Minibinder design against the RelE endonuclease

The target was the mRNA-degrading endonuclease RelE of a RelBE toxin-antitoxin system from Pseudonocardiaceae.

Target sequence: MTKLNHDASPSAYGVRMSEQAEKGLKQLRPERLADTAMSFIWNDLPSDPTEYGDYGRKLHGALTGKYSAKRKKFRIVYRITSNPDMIEILEIHPR

Starting binder sequence: MSIEKLIEALENFSKTTIYYIIKIEVKKLKKKGDLDIEEILKNLSPEQRIKFLKAFEKVEKELNQ

Modelled complex:
Amino acid sequence: MTKLNHDASPSAYGVRMSEQAEKGLKQLRPERLADTAMSFIWNDLPSDPTEYGDYGRKLHGALTGKYSAKRKKFRIVYRITSNPDMIEILEIHPR
Amino acid sequence: MSIEKLIEALENFSKTTIYYIIKIEVKKLKKKGDLDIEEILKNLSPEQRIKFLKAFEKVEKELNQ
Repeated sequence: MTKLNHDASPSAYGVRMSEQAEKGLKQLRPERLADTAMSFIWNDLPSDPTEYGDYGRKLHGALTGKYSAKRKKFRIVYRITSNPDMIEILEIHPR
Repeated sequence: MSIEKLIEALENFSKTTIYYIIKIEVKKLKKKGDLDIEEILKNLSPEQRIKFLKAFEKVEKELNQ
């Protein structure tokens, strides 16, 4: 990942978690990976979850309208809504 | 984590997600020697205190094992 320092406007997007995402989070092993994934979702992704930030990519085909963020040991699928600006985490999976 | 961001977490997530958020933040504060539960509780409503304390008890249990 070649991202630059990201600065705090950590309230730029709100965060919600679906039941499926919570299930995926609880299933990540080792437990520290779940901590890392939650920290990414809560502290990093909300600063710019769009394809113009450091993390997100648009998905296509059957998943049009959704985004993916891939990290070394996990990936998430999420959607972005506006008014208010929110991300909803839909799926969390090991890589 | 600011008090405003903590309140956001307590108001908008299920118990599972709150637990992970509190675990992450408590670990950070303990490392820095900055964990002050009384200061946190002072800034929360009674309902928010209940949610925080339930999560914090689980976190303490996990961290003290």

All structures and binding effects here were computed rather than measured, and the predictions may be mistaken.

1. The first design changed the binder by K5→E and E25→D. K5, in helix 1, had packed against target W42 and hydrogen-bonded to its backbone, while E25, in helix 2, had grazed target W42 and N43. The design was predicted to bind far worse than the start, with no reliable placement on the target. Glutamate cannot donate lysine's hydrogen bond, which may have contributed.

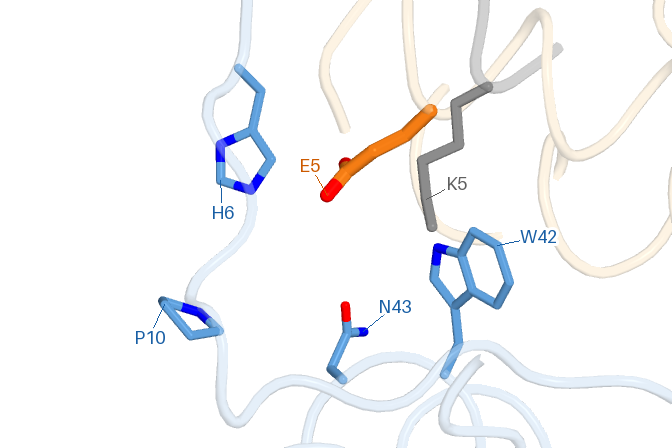
Binder K5→E near target W42 and N43, with the old side chain gray, the new one orange and target residues blue. Here and below, any dashes link polar atoms that lie close in one sampled model; the text follows the consensus of the predictions, so the two can differ.

2. Binder A9→W was paired with K23→N. A9 had rested on target W42, and K23 had formed salt bridges with target E31 and D35. Predicted binding was far worse, and the pose was uncertain. Tryptophan may have been too large for alanine's space, and neutral asparagine could not replace the salt bridges.

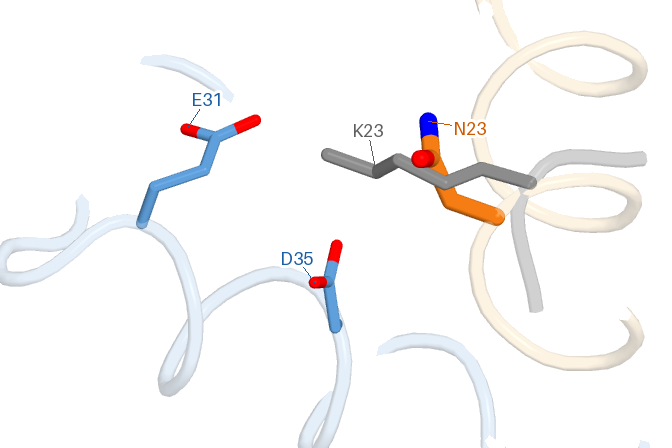
Binder K23→N, overlaid on the earlier pose, with target E31 and D35.

3. Next came binder F13→Y and K27→R. F13, in the loop between helices 1 and 2, had lain against target V15, R16, M17 and W42, and K27 had paired with target D35. This design was predicted to bind worse. R27 kept the salt bridge, while Y13 hydrogen-bonded to the backbone of target V15 and lost packing on R16 and M17. The added hydroxyl may have drawn the ring out of a snug fit.

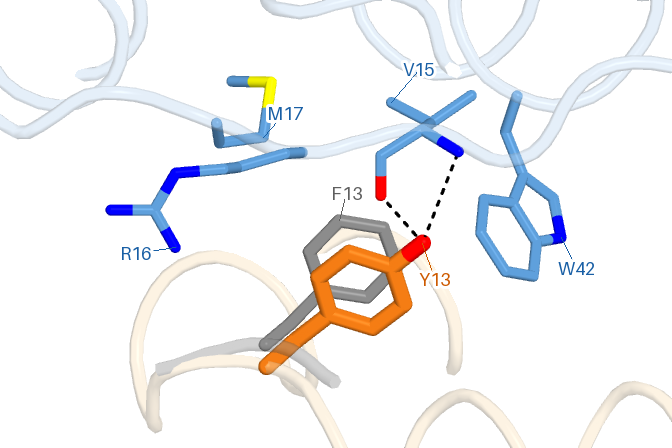
Binder F13→Y with target V15, R16, M17 and W42.

4. Binder Y19→E and I21→V both fell in helix 2. Y19 had only brushed target E31, whereas I21 had packed on target M38 and W42. The pair was predicted to bind far worse. V21 retained W42 but no longer reached M38, E19 made no lasting contact, and binder Y20 lost its hydrogen bond to target E31. Both thinner hydrophobic packing and a new negative charge near E31 could have hurt.

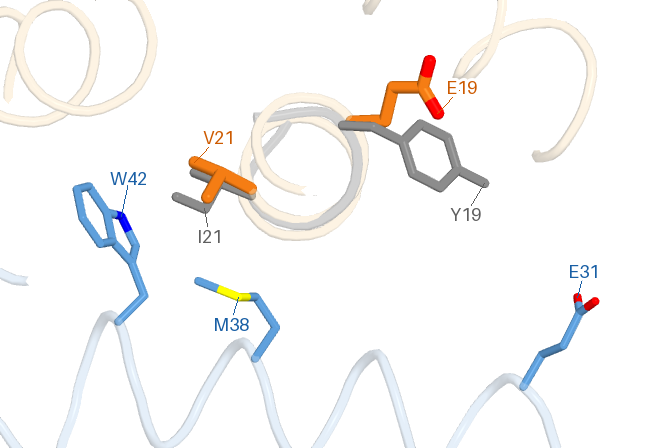
Binder I21→V and Y19→E with target E31, M38 and W42.

5. This design combined binder N12→D, at a helix 1 position without lasting target contact, with I21→A, at the residue touching target M38 and W42. It was predicted to bind worse. A21 lost M38, and D12 just grazed target R16. Elsewhere, binder F13 lost target R16, binder E25 gained packing on target W42, and binder E62 came near the like-charged target D35. The results again suggested that position 21 needed enough length to reach M38, although the loss did not simply grow as the side chain shrank.

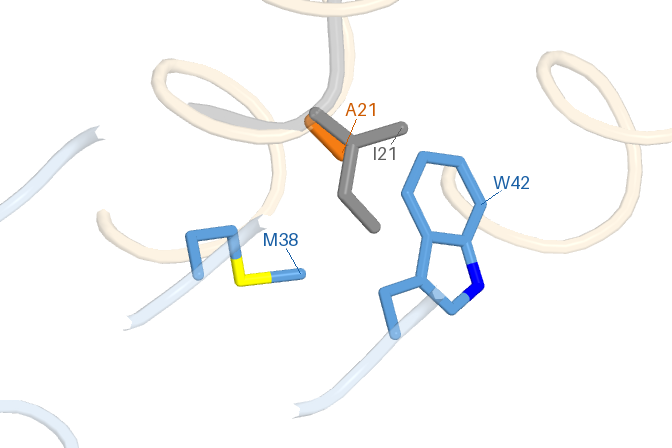
Binder I21→A with target M38 and W42.

6. Binder A9→Y and I21→S changed two residues that had packed on target W42, with I21 also touching M38. The prediction was for far worse binding, without a dependable pose. A bulky ring at position 9 may have crowded W42, while serine offered little to a hydrophobic patch.

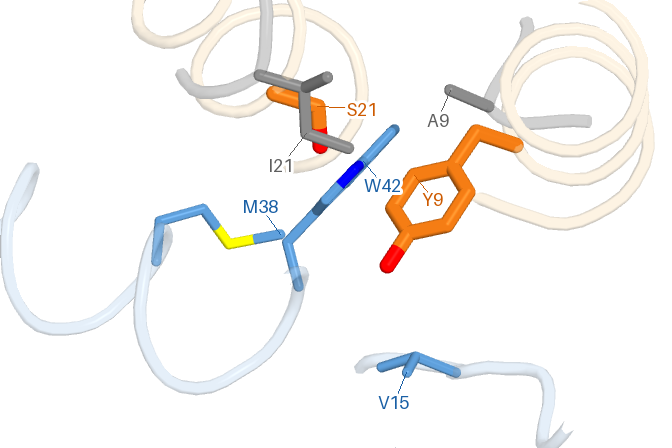
Binder I21→S and A9→Y with target V15, M38 and W42.

7. Binder F13→M, Y20→W and K23→T came together. F13 had covered target V15, R16, M17 and W42. Y20 had packed on target L25, A34 and M38 and hydrogen-bonded to E31, and K23 had bridged to target E31 and D35. The design was predicted to bind far worse, and its position on the target was unresolved. With two hydrophobic contacts reshaped and a charge removed, no single cause stood out.

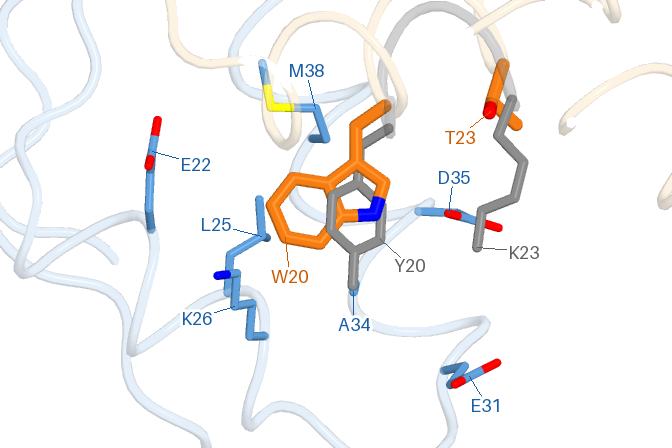
Binder Y20→W and K23→T with target L25, E31, A34, D35 and M38.

8. Binder K5→R replaced the lysine that had packed on target W42 and bonded to its backbone, and E60→M replaced a helix 4 residue with no lasting target contact. This design was predicted to bind better and became the running best, carrying both changes forward. R5 made the same contacts as K5, and M60 stayed off the target, so the contacts did not explain the gain. Arginine's flat, donor-rich tip may have suited W42, but its effect was not separated from that of M60.

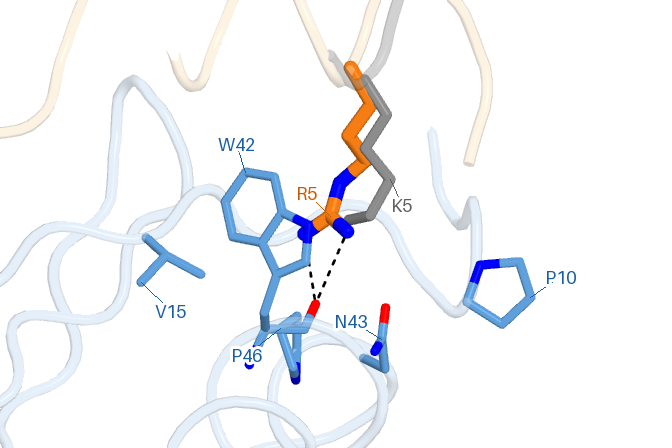
Binder K5→R with target V15, W42, N43 and P46.

9. Binder R5→F, T16→V and K23→F made three positions more hydrophobic. R5 had packed on and hydrogen-bonded to target W42, T16 had touched target K26, and K23 had formed salt bridges with target E31 and D35. Binding was predicted to be far worse than for the running best, and no trustworthy pose emerged. Phenylalanine could supply neither the hydrogen bond nor the salt bridges, a plausible cost.

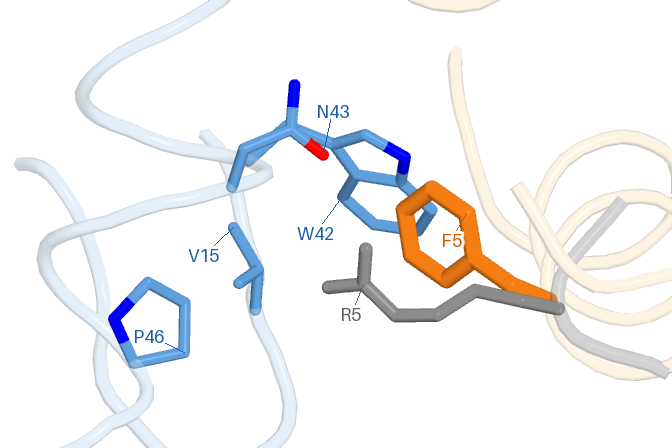
Binder R5→F, overlaid on the earlier pose, with target V15, W42, N43 and P46.

10. Binder K15→P, at the start of helix 2, accompanied Y20→L. K15 had made no lasting target contact, while Y20 had packed on target L25, E31, A34 and M38 and hydrogen-bonded to E31. The result was predicted to bind far worse and could not be placed reliably. Proline might have distorted the backbone beside the binding loop, but this design could not distinguish that from the loss of tyrosine.

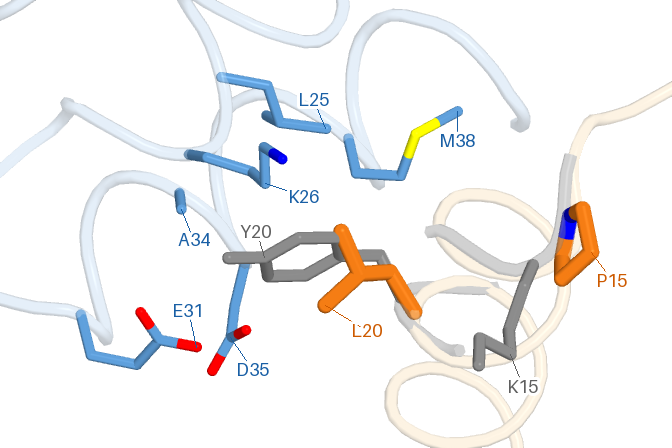
Binder Y20→L and K15→P, overlaid on the earlier pose, with target L25, E31, A34 and M38.

11. The binder changes were R5→Q, N12→T and Y20→F. R5 had held target W42, N12 had lacked a lasting contact, and Y20 had packed between target L25 and M38 while bonding to E31. Far worse binding was predicted. The pose shifted, leaving Q5 only grazing target L4, H6, A8 and W42, and T12 grazing target V15. F20 kept the packing without the hydrogen bond, and binder Y19 bonded to target E31 instead. Losing the hold of R5 on W42 may have let the binder slide.

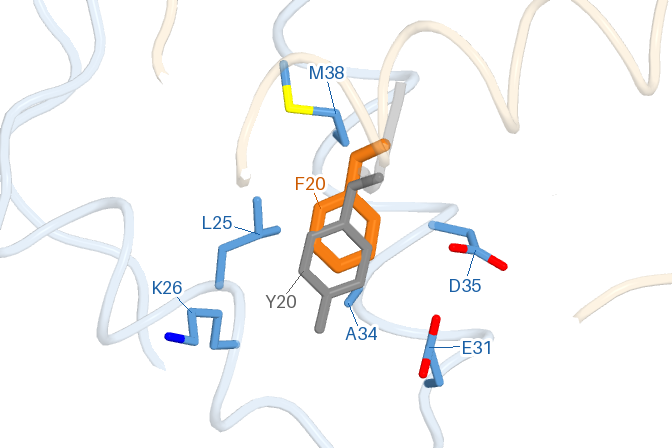
Binder Y20→F with target L25, E31, A34 and M38.

12. Binder E8→D, Y20→L and I24→V each made a side chain smaller. E8 had brushed target G14, Y20 had touched target L25, E31, A34 and M38, and I24 had packed on target M38 and S39. The design was predicted to bind better, and all three changes entered the running best.

D8 formed a salt bridge with target R16, L20 kept target L25 and M38, and V24 kept both of isoleucine's partners. Binder E25 gained packing on target W42 and a hydrogen bond to N43, while binder T17 lost target M38 and binder K23 lost its bridge to target E31. The new polar contacts, perhaps allowed by a closer fit, may have outweighed the losses. Leucine was evidently tolerated at position 20 here, casting suspicion on the proline in design 10.

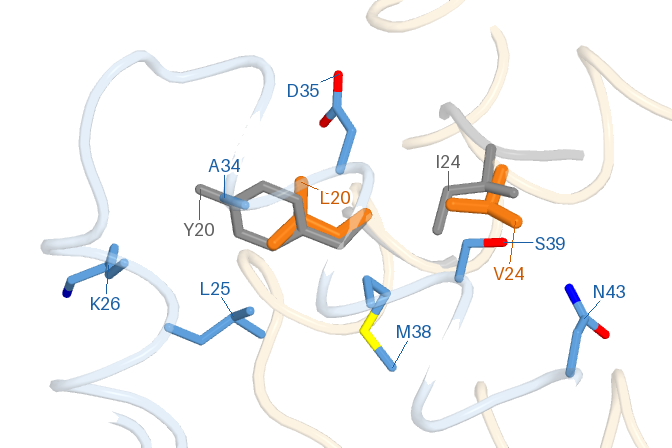
Binder Y20→L and I24→V with target L25, A34, M38 and S39.

13. Binder S14→K and K27→Y replaced a loop serine that had hydrogen-bonded to target E22 and a lysine that had paired with target D35. This design was predicted to bind far worse, with the pose left in doubt. Although lysine complements glutamate in charge, it may have been too long to mimic serine's close bond, and tyrosine could not form a salt bridge.

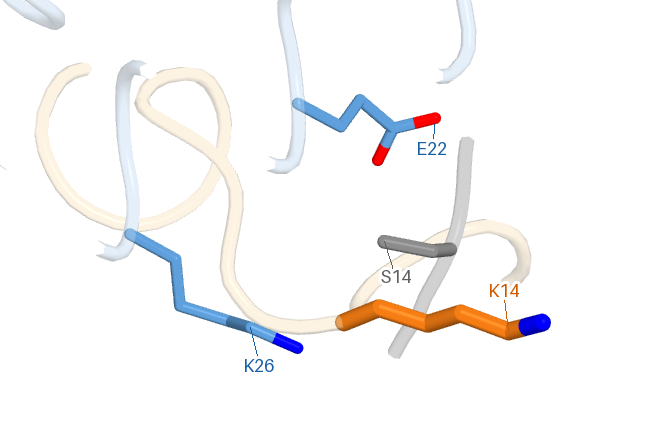
Binder S14→K, overlaid on the earlier pose, with target E22 and K26.

14. Binder R5→H was tested with L20→M. R5 had packed on target W42 and bonded to its backbone, and L20 had rested on target L25 and M38. Predicted binding became far worse. H5 kept the packing but lost the hydrogen bond, and M20 added target A34. Binder K23 regained its bridge to target E31, though binder E62 also approached that acid. The missing backbone bond and the like-charge pair were possible causes.

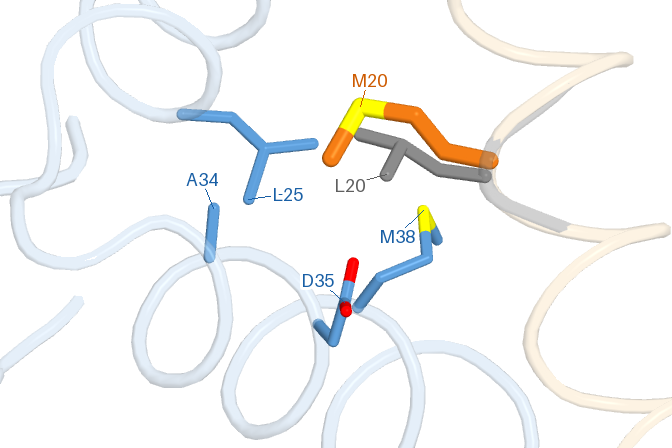
Binder L20→M with target L25, A34, D35 and M38.

15. Binder F13→Y returned, now with V24→A. F13 had packed on target V15, R16, M17 and W42, and V24 on target M38 and S39. The design was predicted to bind far worse. Y13 packed on target M17 and E22 and bonded to the M17 backbone, leaving its other partners, while A24 lost target M38. Binder N12 lost target R16, and binder E25 moved its hydrogen bond from target N43 to W42. As in design 3, tyrosine appeared to trade packing for a backbone bond.

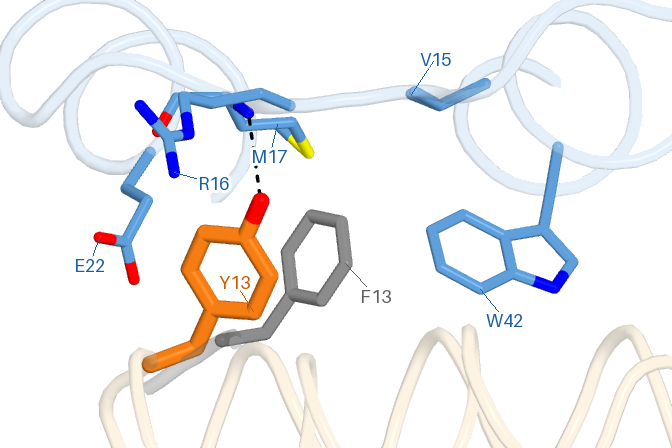
Binder F13→Y with target V15, R16, M17, E22 and W42.

16. Binder N12→T and I21→L changed residues that had packed on target R16 and on target M38 and W42, respectively. Better binding was predicted, and both changes joined the running best. T12 and L21 kept those partners. Binder R5 added a hydrogen bond to the backbone of target Y13, binder D8 packed on target R16, and binder T17 packed on target E22. Leucine preserved the reach that valine and alanine had lacked, and the pair may have seated the helices more closely.

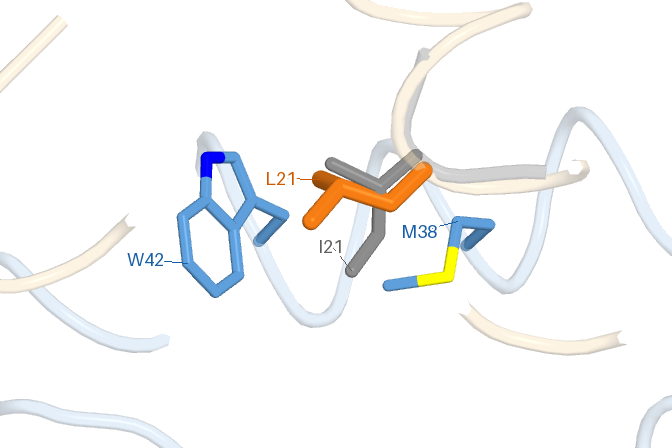
Binder I21→L with target M38 and W42.

17. Binder I50→K and K51→R lay in helix 4, where neither old residue had made lasting target contact. The design was predicted to bind far worse. Neither new residue engaged the target, so the contacts offered no explanation. Replacing a hydrophobic isoleucine with a charge might have unsettled the binder's own fold.

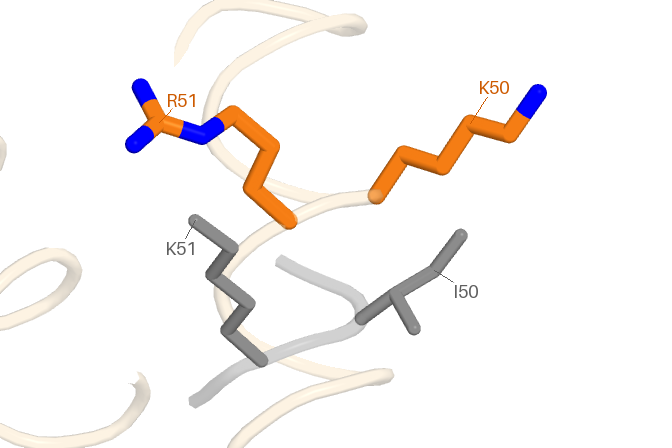
Binder I50→K and K51→R, with the old binder overlaid on the new pose and no target residue close enough to draw.

18. Binder K15→P and K30→R changed two helix 2 lysines that had no lasting target contact. The prediction was for far worse binding, with no dependable pose. No direct contact accounted for this, but proline's backbone constraint seemed a likelier cause than the conservative arginine.

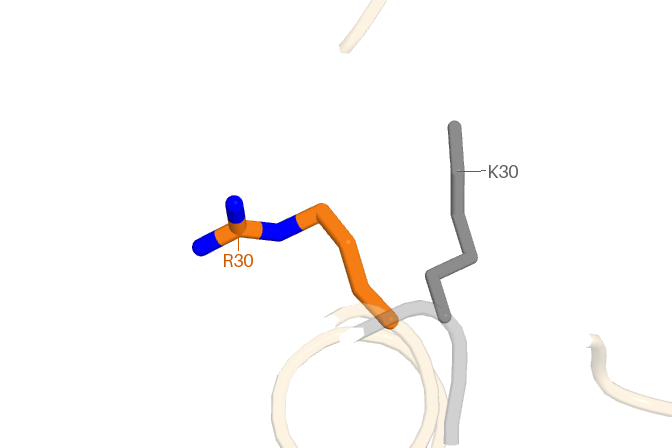
Binder K30→R, overlaid on the earlier pose, with no target residue close enough to draw.

19. Binder L6→F was combined with K15→P. L6, in helix 1, had grazed target W42, and K15 had stayed off the target. This design was predicted to bind far worse, and its placement was unreliable. Every design containing P15 had fared this way, which implicated proline, although it was never tested alone and F6 could also have crowded its neighbors.

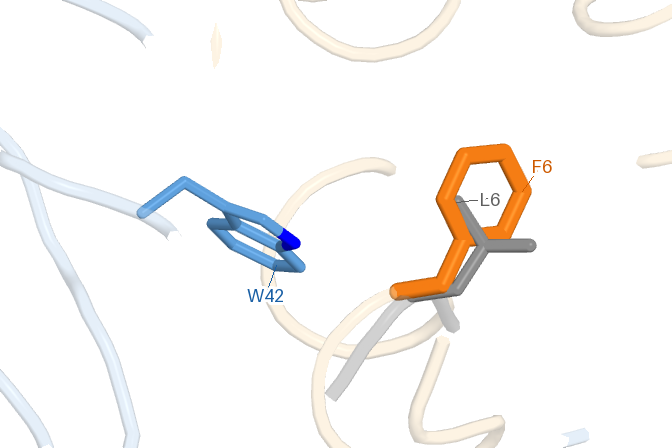
Binder L6→F, overlaid on the earlier pose, with target W42.

Design 16 was the best overall, carrying binder K5→R, E8→D, N12→T, Y20→L, I21→L, I24→V and E60→M. It was predicted to bind far better than the start, and its interface was modelled with confidence.

Final binder sequence: MSIERLIDALETFSKTTIYLLIKVEVKKLKKKGDLDIEEILKNLSPEQRIKFLKAFEKVMKELNQ

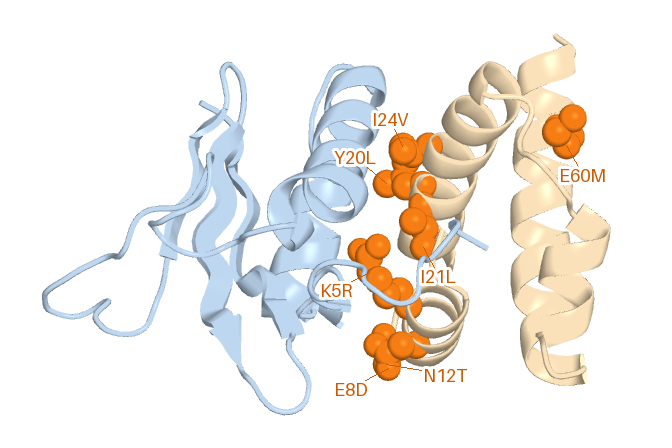
The whole final complex, with the target pale blue, the binder pale orange and side chains that differ from the start shown as orange spheres.

The predictions favored a binder that covered the target's hydrophobic surface around W42 and M38. On the binder, this meant a small A9 against target W42, F13 across target V15, R16, M17 and W42, and medium aliphatic side chains along helix 2. Binder L20 met target L25 and M38, L21 spanned target M38 and W42, and V24 sat on target D35, M38 and S39.

Around that patch, the predictions favored well-placed polar groups. Binder R5 offered a long hydrogen-bond donor to the backbones of target Y13 and W42, and binder D8 paired with target R16, on which binder T12 also packed. Binder S14 and T17 bonded to target E22, binder K23 paired with target D35, and binder E25 and K28 bonded to target N43.

The predictions disfavored designs with E, F, Q or H at binder position 5, large rings at 9, tyrosine at 13, proline at 15, side chains too short to reach target M38 at 21 or 24, or no positive charge at 23. Because changes always came in groups, these preferences were inferences from recurring patterns.